Designing a minibinder against an Acidilobus endonuclease domain

The surface this binder covers is a patch of strands bordered by loops and part of a helix, where tyrosines, prolines and other largely nonpolar side chains lie among several arginines. It belongs to a PD(D/E)XK endonuclease domain-containing protein from Acidilobus sp. 7A.

The target sequence is: MEMTAARLATEYLVKMGYSVVMKYRRGPGPYDMVVSKDCERYTVEVKGRRVPKGRWDERLCMSISFTENEVQYLDSRRYRHIICIVYIGDEGQREVNCVTPDEFEKRWKRVHDVNAEREGRHVFRSRGCGREAVNLDE

The starting design, a minibinder of 68 residues in three helices, is: PMTAREKAIFDAGIDARIILQELEKRLPGNPEVARFYRLNMRLSKPNVPDAEGEAAVAELRAIARRLA

Computed backbone of the complex, before any changes:
Amino acid sequence: MEMTAARLATEYLVKMGYSVVMKYRRGPGPYDMVVSKDCERYTVEVKGRRVPKGRWDERLCMSISFTENEVQYLDSRRYRHIICIVYIGDEGQREVNCVTPDEFEKRWKRVHDVNAEREGRHVFRSRGCGREAVNLDE
Amino acid sequence: PMTAREKAIFDAGIDARIILQELEKRLPGNPEVARFYRLNMRLSKPNVPDAEGEAAVAELRAIARRLA
């Protein structure tokens, strides 16, 4: 799952004009890779979520969790950071959302989750959860 | 946006991470490589004070020179 999500995020970022500077092996660190665009470097965190068969339309209600170290990148002004949220459906669906911390906070909100807080995790849910997109053809 | 000082520390941390991969391959188990790793991990955190970051960068560069 993590390898597939990282590959999809990489493909998306390359398509958007980024070059991969480095991918990190598993180990300590609150990000998964470094990319560059226009002579600027960015750290990238990838969060992948598997979407079970028949549940693709519910993907926005799935929680995204961050460790304490990872969540600090959402608030830091001393870092250029990208968060890629990757949904991978069991029926072959795929969606990649690579956003800045500011964009992430506009589209995701922190959710109180007693079990996650007990485990030191910070949980977020898409603000689109529970709202069905309406295609308004005009 | 990052100040010039912050950018220099951020970029040096990325450069050090690249060097660390080579050092771990060439000198596995070397205690100075272990220290280089620890300093680099400290620089990976986003809220390191600038003076601490600069000191860590200077030490990383000194270790890299010794192990070149």
């Amino acid at each position: 799952m993590e390898m597939t999500a990282a590959r999809l995020a990489t493909e998306y970022l390359v398509k958007m004009g980024y070059s991969v500077v480095m991918k990190y092996r598993r180990g300590p660190g609150p990000y998964d890779m470094v990319v560059s665009k226009d002579c600027e470097r960015y750290t990238v965190e990838v969060k992948g979520r598997r979407v079970p068969k028949g549940r693709w339309d519910e993907r926005l209600c799935m929680s995204i969790s961050f460790t304490e170290n990872e969540v600090q990148y959402l608030d830091s002004r001393r870092y250029r950071h990208i968060i890629c949220i990757v949904y991978i459906g069991d029926e072959g669906q795929r969606e990649v959302n690579c956003v800045t911390p500011d964009e992430f906070e506009k589209r995701w909100k922190r959710v109180h989750d007693v079990n996650a807080e007990r485990e030191g995790r910070h949980v977020f849910r898409s603000r689109g959860c529970g709202r069905e997109a309406v295609n308004l053809d005009e | 946006p990052m100040t010039a000082r912050e950018k220099a520390i951020f970029d040096a941390g990325i450069d050090a991470r690249i060097i660390l991969q080579e050092l771990e391959k060439r000198l596995p188990g070397n205690p100075e490589v272990a220290r280089f790793y620890r300093l680099n991990m400290r620089l990976s955190k986003p809220n390191v004070p600038d003076a601490e970051g600069e000191a860590a960068v200077a030490e990383l560069r000194a270790i890299a020179r010794r192990l070149a």

All structures and binding effects described here come from computation, and none has been measured. Each trial makes substitutions in the binder and is compared with the reference, meaning the best design so far.

True or false: M2L/I14M/P46R would boost the binder's affinity for the target? False; predicted affinity drops sharply. In the starting design, binder loop residue M2 rests on target R78 and R80, I14 in the first helix lies against target V34 and R41, and loop residue P46 meets target Q72, Y73 and Y79. The variant has no reliable bound structure. Bringing a flexible, positive arginine near an arginine-rich loop is a plausible cause, but any of the substitutions could contribute.

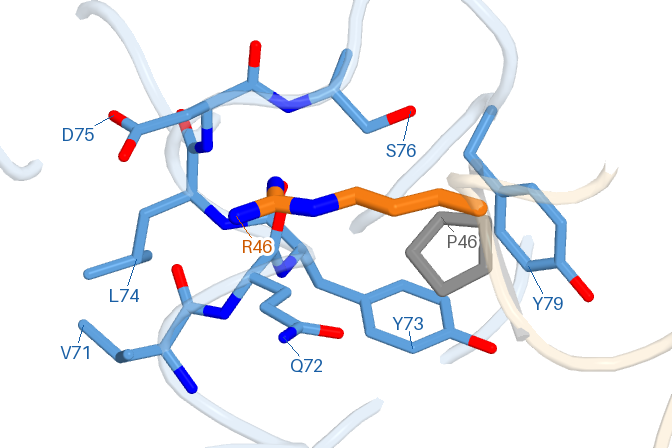
P46R is overlaid on the reference pose near target Q72, Y73 and Y79, with the old side chain gray, the new one orange and target residues blue. These views use one predicted model apiece and draw its polar contacts as dashes; the text follows the consensus of the predictions, so the two can differ.

What does P1E/F10E do to the strength of the complex? It is predicted to weaken it greatly. P1, at the binder's tip, only grazes target R77, whereas F10 in the first helix sits against target R41, T43 and Y79. The variant cannot be placed with confidence. F10E is the likelier culprit, since it puts a charge that prefers water where a broad nonpolar ring used to lie.

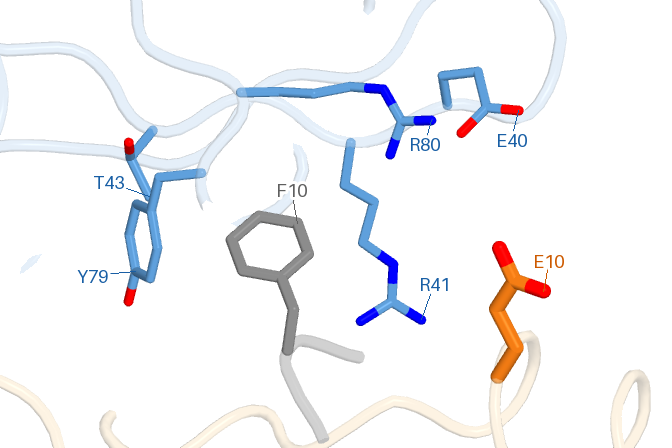
F10E is superimposed on the reference pose beside target R41, T43 and Y79.

Is there any binding benefit from K7L/F10M? None; the pair is a predicted liability. In the first helix, binder K7 only brushes target E40 and R80, so F10 has more contact to lose. Methionine keeps position 10 nonpolar but may be a poor substitute for a flat ring. With no dependable model of this complex, the two effects remain unresolved.

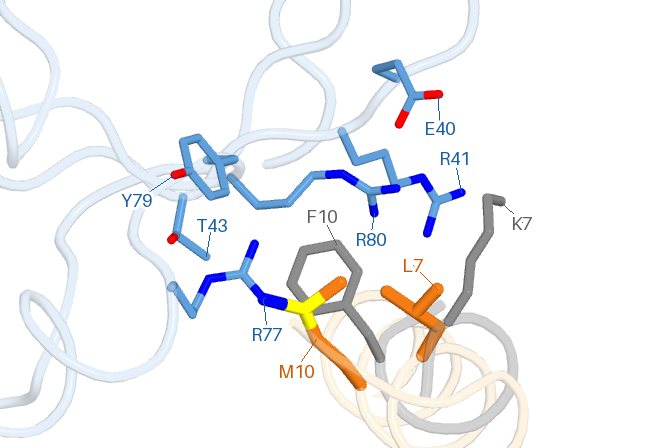
K7L and F10M appear with target E40, R41, T43, Y79 and R80.

Is E6L/Y37F/P49K better, worse or a tie? Far worse, by prediction. E6 in the binder's first helix lies along target R78 and forms a salt bridge with it, which leucine cannot do. Binder loop residue P49 skims the same arginine, so a lysine there might be repelled, while Y37 in the second helix has no stable contact. The variant finds no convincing pose, leaving these explanations tentative.

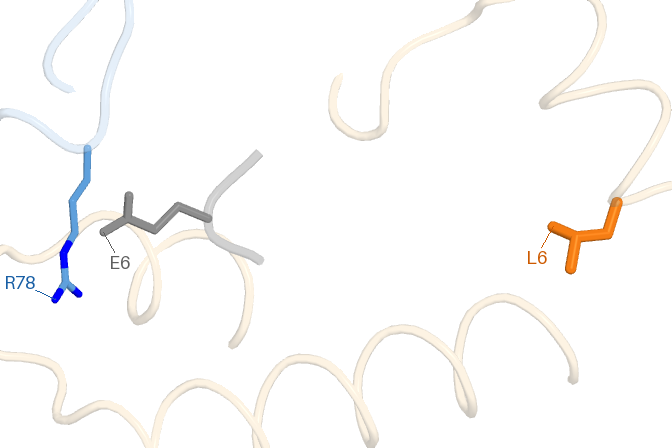
E6L is laid over the reference pose next to target R78.

Does Y37I cost anything in binding? No; predicted binding holds about level. Neither tyrosine nor isoleucine keeps a lasting contact from this position. Elsewhere, binder I14 gains contact with target T43 and binder R17 gains a hydrogen bond to target Y24, while binder S44 loses its backbone hydrogen bond to target Y73 and binder P46 leaves target Y79. These shifts may cancel, and the substitution is not kept.

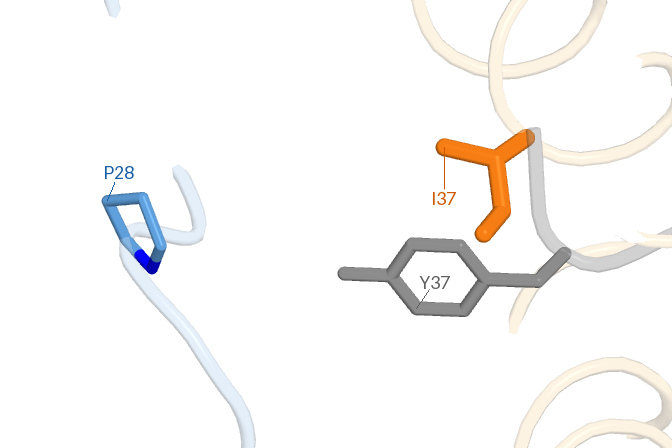
Y37I is shown with target P28.

Is E24Q/Y37F worth synthesizing if the goal is tighter binding? Probably not; computed binding looks essentially unchanged. Position 24 in the binder's first helix has no steady partner in either form, and F37 gains contact with target P28 without evident benefit. Since Y37F is tolerated here, the earlier loss with E6L/Y37F/P49K probably owes more to its other substitutions. The starting design remains the reference.

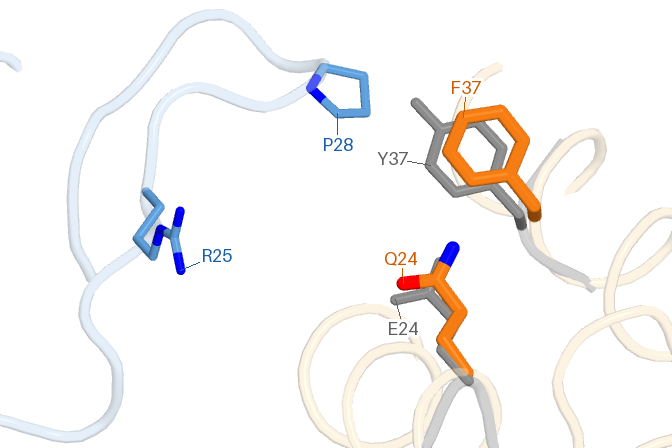
Y37F and E24Q are drawn with target R25 and P28.

True or false: D11F/R17K would raise affinity? False; modelled affinity falls a long way. Both positions are in the first helix, where D11 lightly touches target R41 and R17 leans on target Y24. Phenylalanine removes a negative charge near an arginine, and lysine lacks the flat end group that lets arginine lie against a ring. Either could matter, but there is no trustworthy pose to inspect.

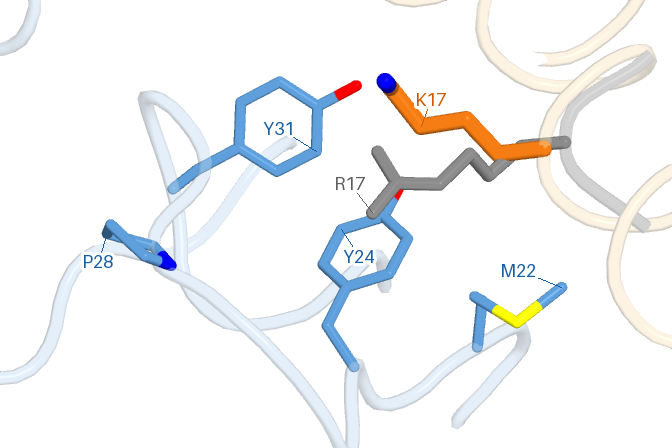
R17K is shown among target M22, Y24, P28 and Y31.

How does F10H/I14Y affect the strength of the complex? It weakens it severely in the prediction, and no bound arrangement is convincing. Binder F10 and I14, one helical turn apart, together cover target V34, R41, T43 and Y79. Histidine is more polar than phenylalanine and tyrosine is bulkier than isoleucine, so the pair may spoil a close nonpolar fit.

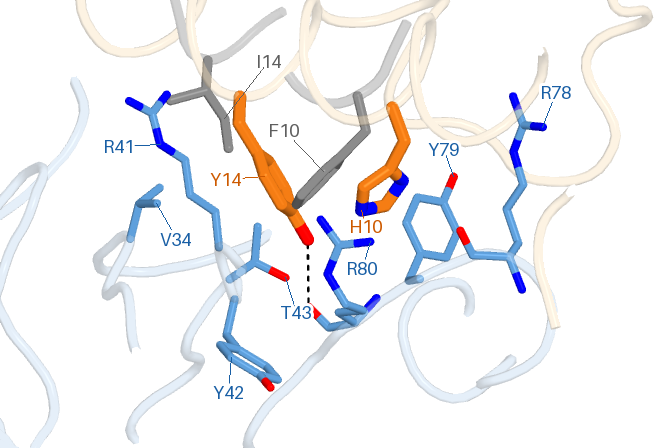
F10H and I14Y appear beside target V34, R41, T43 and Y79.

Does any binding benefit come from D11E/K45Y? Yes, a clear predicted benefit. Where binder D11 hardly reached target R41, the longer E11 makes a salt bridge and a backbone hydrogen bond with it, although it also approaches the like charge of target E40. In the binder's loop, K45 only skimmed target N69 and Y79, while Y45 rests against N69 and hydrogen-bonds to it. Binder R17 also gains packing and a hydrogen bond with target Y31. Either substitution could supply the gain, and both enter the reference.

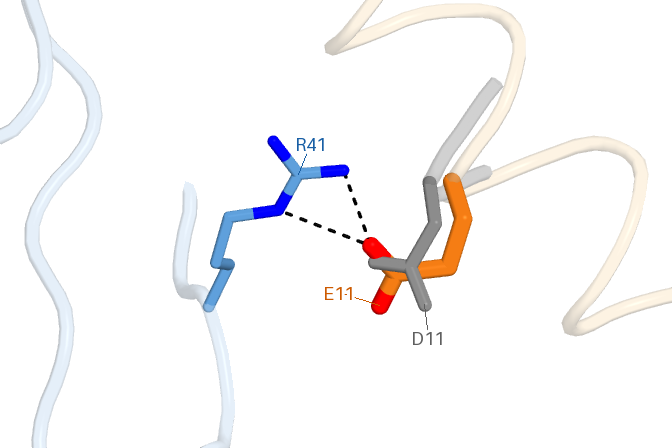
D11E is shown with target R41.

Should R17M be tagged better, worse or a tie? Better, as computed. In the reference, binder R17 lies against target M22, Y24 and Y31 and hydrogen-bonds to Y31. Methionine keeps the first two partners and exchanges target Y31 for P30. Binder M41 also moves from target P28 to P30, while binder Y37 and Y45 lose some packing. A flexible, uncharged side chain probably suits this largely nonpolar patch better than a charged one. R17M is carried forward.

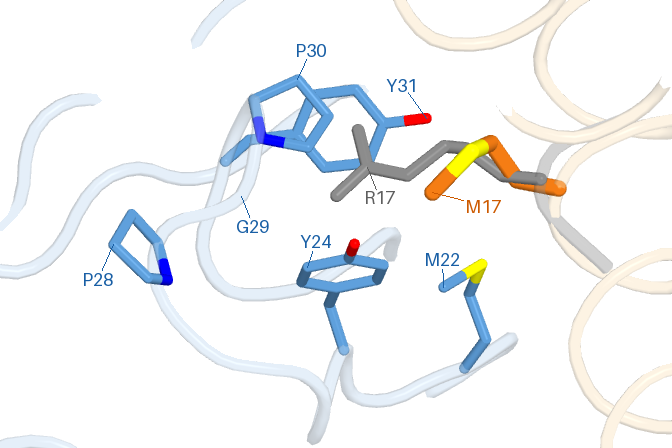
R17M is drawn among target M22, Y24, P30 and Y31.

Does D15S/Y37H cost any binding? Yes, a great deal of predicted binding is lost, and the pose becomes uncertain. D15 in the binder's first helix forms a salt bridge with target R41 that a neutral serine cannot replace. Binder Y37 makes only glancing contact with target Y24 at this stage. The missing charge is the simpler explanation, though histidine may add to the damage.

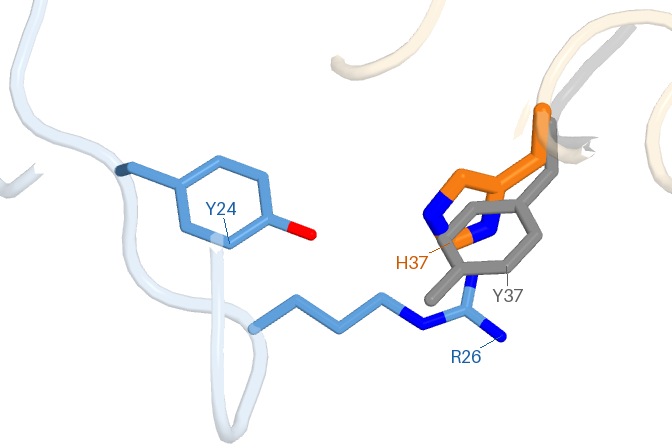
Y37H is overlaid on the reference pose near target Y24 and R26.

Is K7D/A51E/G53K worth making for tighter binding? Yes, likely so; the predicted gain is large. Binder K7 pairs with target E40 in the reference but sits close to the positive target R80, and D7 turns that repulsion into a salt bridge. In the third helix, position 51 has no steady contact before or after, while K53 adds a hydrogen bond to target Y79 that glycine lacked, despite nearing target R78. Binder M2, M17 and L20 gain contact with target Y79, P28 and Y24, respectively. The charge reversal is an appealing explanation but is not tested alone. All three substitutions join the reference.

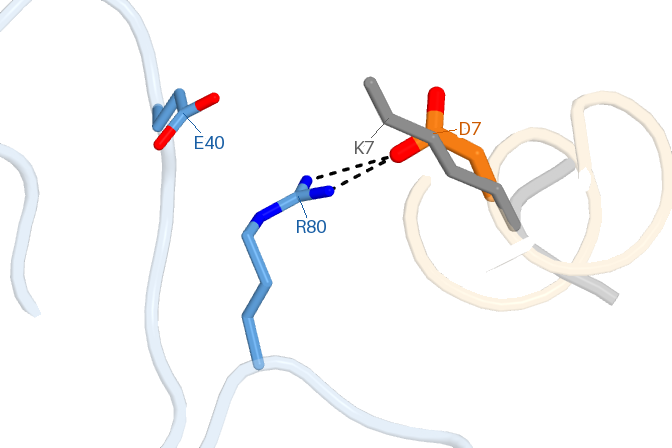
K7D is shown with target E40 and R80.

True or false: E6Q/S44A/D50N would improve affinity? False; expected affinity falls steeply. Binder E6 and D50, from the first and third helices, both form salt bridges with target R78, and their neutral counterparts keep no stable contact. In the second helix, A44 touches target P30 and Y73 just as serine did. Because the amides are nearly the same size as the acids, the result points toward lost charge.

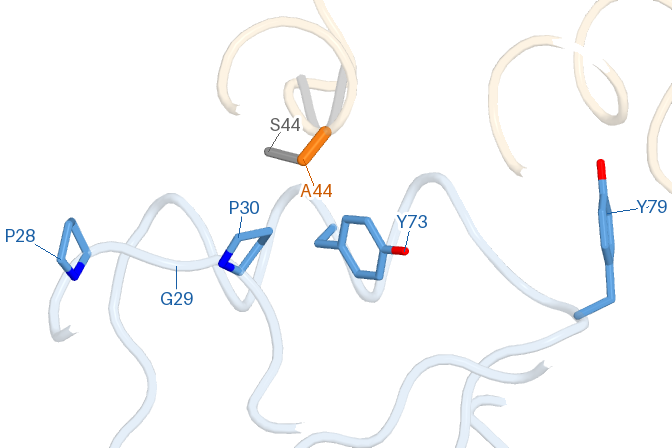
S44A appears with target P28, P30, Y73 and Y79.

What does Y45A do to the complex? It weakens predicted binding greatly. In the current reference binder Y45 only brushes target N69 and Y79, and alanine loses even that. Such light contact hardly explains the result, but binder E6 also loses its hold on target R78, and binder F10 parts from target Y79. The tyrosine may help seat the surrounding interface, so a lightly touching residue is not necessarily spare.

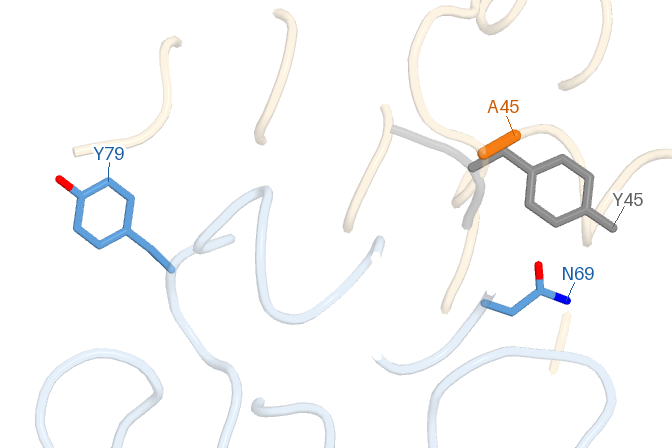
Y45A is drawn beside target N69 and Y79.

Is there a binding benefit in E11M/Q21T? None; it is a serious predicted liability. Binder E11 now forms salt bridges with target R41 and R80 and a backbone hydrogen bond with R41, whereas methionine merely rests on R41. Farther along the first helix, Q21 covers target M22 and Y24 and hydrogen-bonds to the backbone of target K23; threonine bonds to target R25 instead. Binder L20 and E24 also lose target Y24. New contacts around target R25 apparently fail to compensate, and either substitution may be responsible.

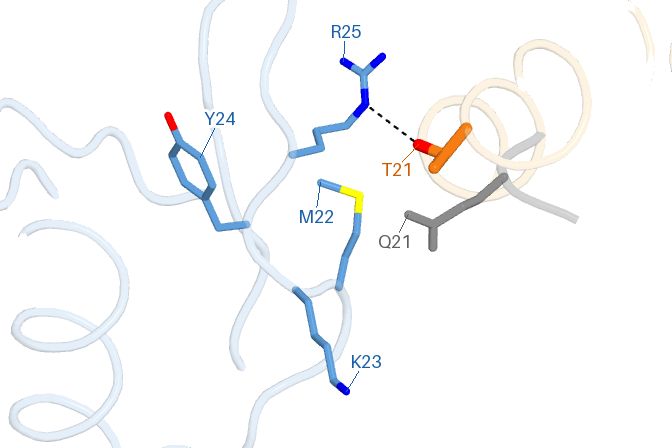
Q21T is shown with target M22, K23, Y24 and R25.

Which describes E11D: better, worse or a tie? Worse, by a wide predicted margin. Aspartate keeps the same salt bridges and backbone hydrogen bond, so its own contacts do not explain the drop. The losses are distant, with binder Y37 leaving target G27 and binder N40 leaving target P28. Perhaps the shorter acid reaches its partners only by drawing the binder away from that loop. In this reference, the length of the side chain appears to matter even when charge is unchanged.

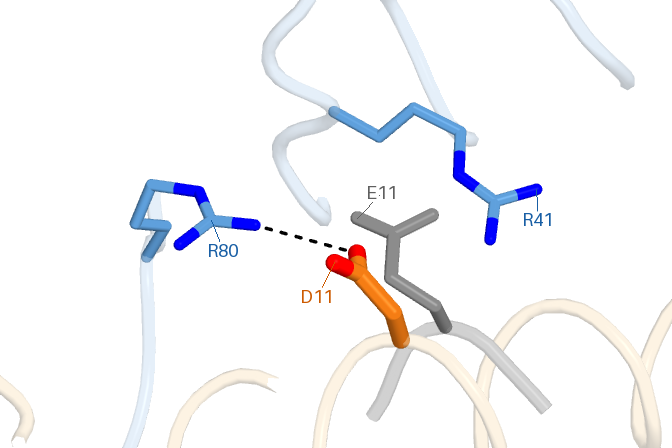
E11D appears with target R41 and R80.

Does E11Y/Y45L carry a cost in binding? Yes, a heavy one in the model. Binder Y11 lies on target R41 and hydrogen-bonds to target E40 and the backbone of target C39 and R41, but the salt bridges are gone. L45 grazes target N69 and Y79 much as tyrosine did. Neutral hydrogen bonds may be a poor trade for charge pairing, although the sensitivity of position 45 means leucine could share the blame.

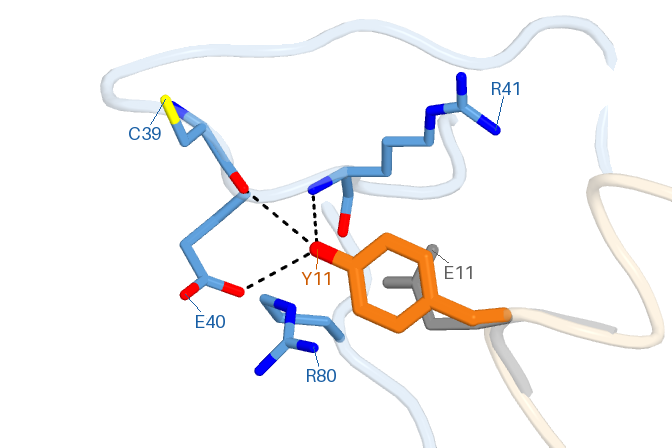
E11Y is drawn among target C39, E40, R41 and R80.

Would E6P/K53R be worth synthesizing for tighter binding? No, it is expected to bind far worse. Proline gives up the packing and salt bridge between binder E6 and target R78, and may also distort the first helix. Binder R53 stays near the like charge of target R78 but lacks lysine's hydrogen bond to target Y79. Binder M2 loses target Y79 and R80 as well. Both substitutions remove contacts with the same loop, so their effects cannot be separated.

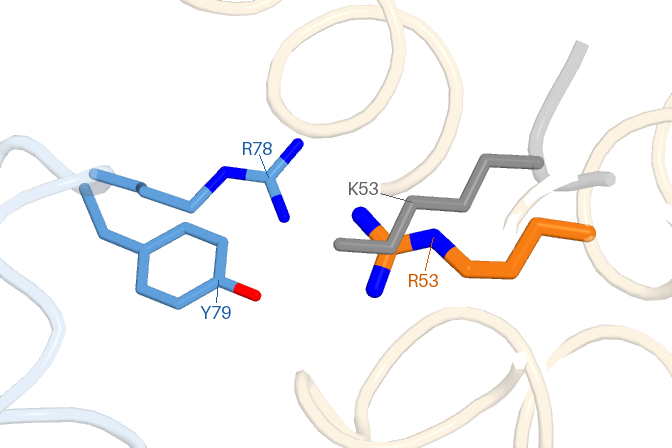
K53R is shown beside target R78 and Y79.

True or false: E11D/S44L/D50E would boost affinity? False; computed affinity is much lower. Binder D11 keeps glutamate's partners, L44 keeps target P30 but trades target Y73 for Y31, and E50 loses the salt bridge to target R78 despite retaining its charge. The binder shifts, separating its E6 from target R78 and its F10 from target Y79. The larger side chains may force that movement, but E11D alone is already very damaging, so their share is unknown.

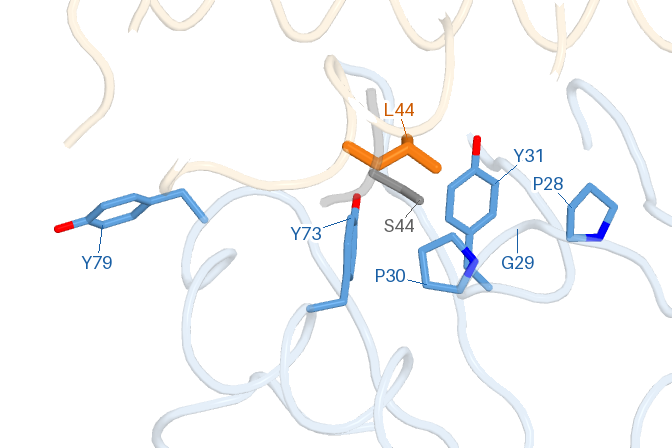
S44L appears among target P30, Y31, Y73 and Y79.

The best design overall carries K7D/D11E/R17M/K45Y/A51E/G53K. It is predicted to bind far better than the starting design, and its interface is modelled with confidence.

Its sequence is: PMTAREDAIFEAGIDAMIILQELEKRLPGNPEVARFYRLNMRLSYPNVPDEEKEAAVAELRAIARRLA

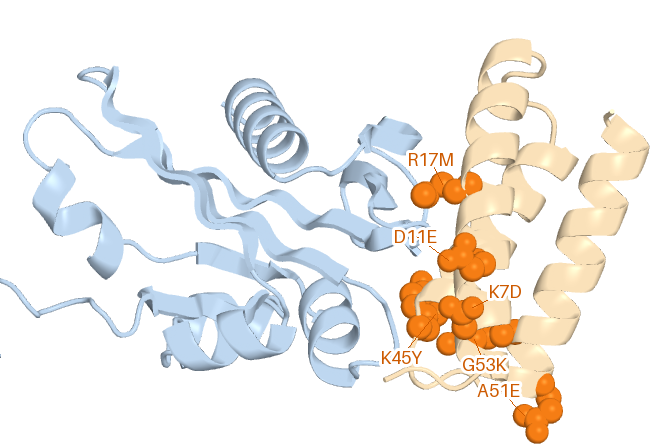
The whole final complex shows the target in pale blue and the binder in pale orange, with side chains that differ from the start as orange spheres.

The predictions favor a binder that meets this target's arginines with acids: E6 and D50 for target R78, D7 and E11 for target R80, and E11 and D15 for target R41. Reach matters too, with glutamate strongly preferred to aspartate at position 11. They also favor nonpolar side chains along the first helix, with F10 against target T43 and Y79, I14 against target V34, and methionine rather than arginine at position 17 against target M22 and Y24. Around this core, the best model uses binder Q21 and Y37 for hydrogen bonds to the target backbone, and keeps Y45 and P46 in the binder's loop.

The preferences at binder positions 11, 17 and 45 have the most direct support, from single substitutions, while the rest are inferred from combined changes and modelled contacts. On that evidence, the predictions argue against neutralizing the acids that face the arginines, making position 10 polar, enlarging position 14, or trimming Y45 to alanine.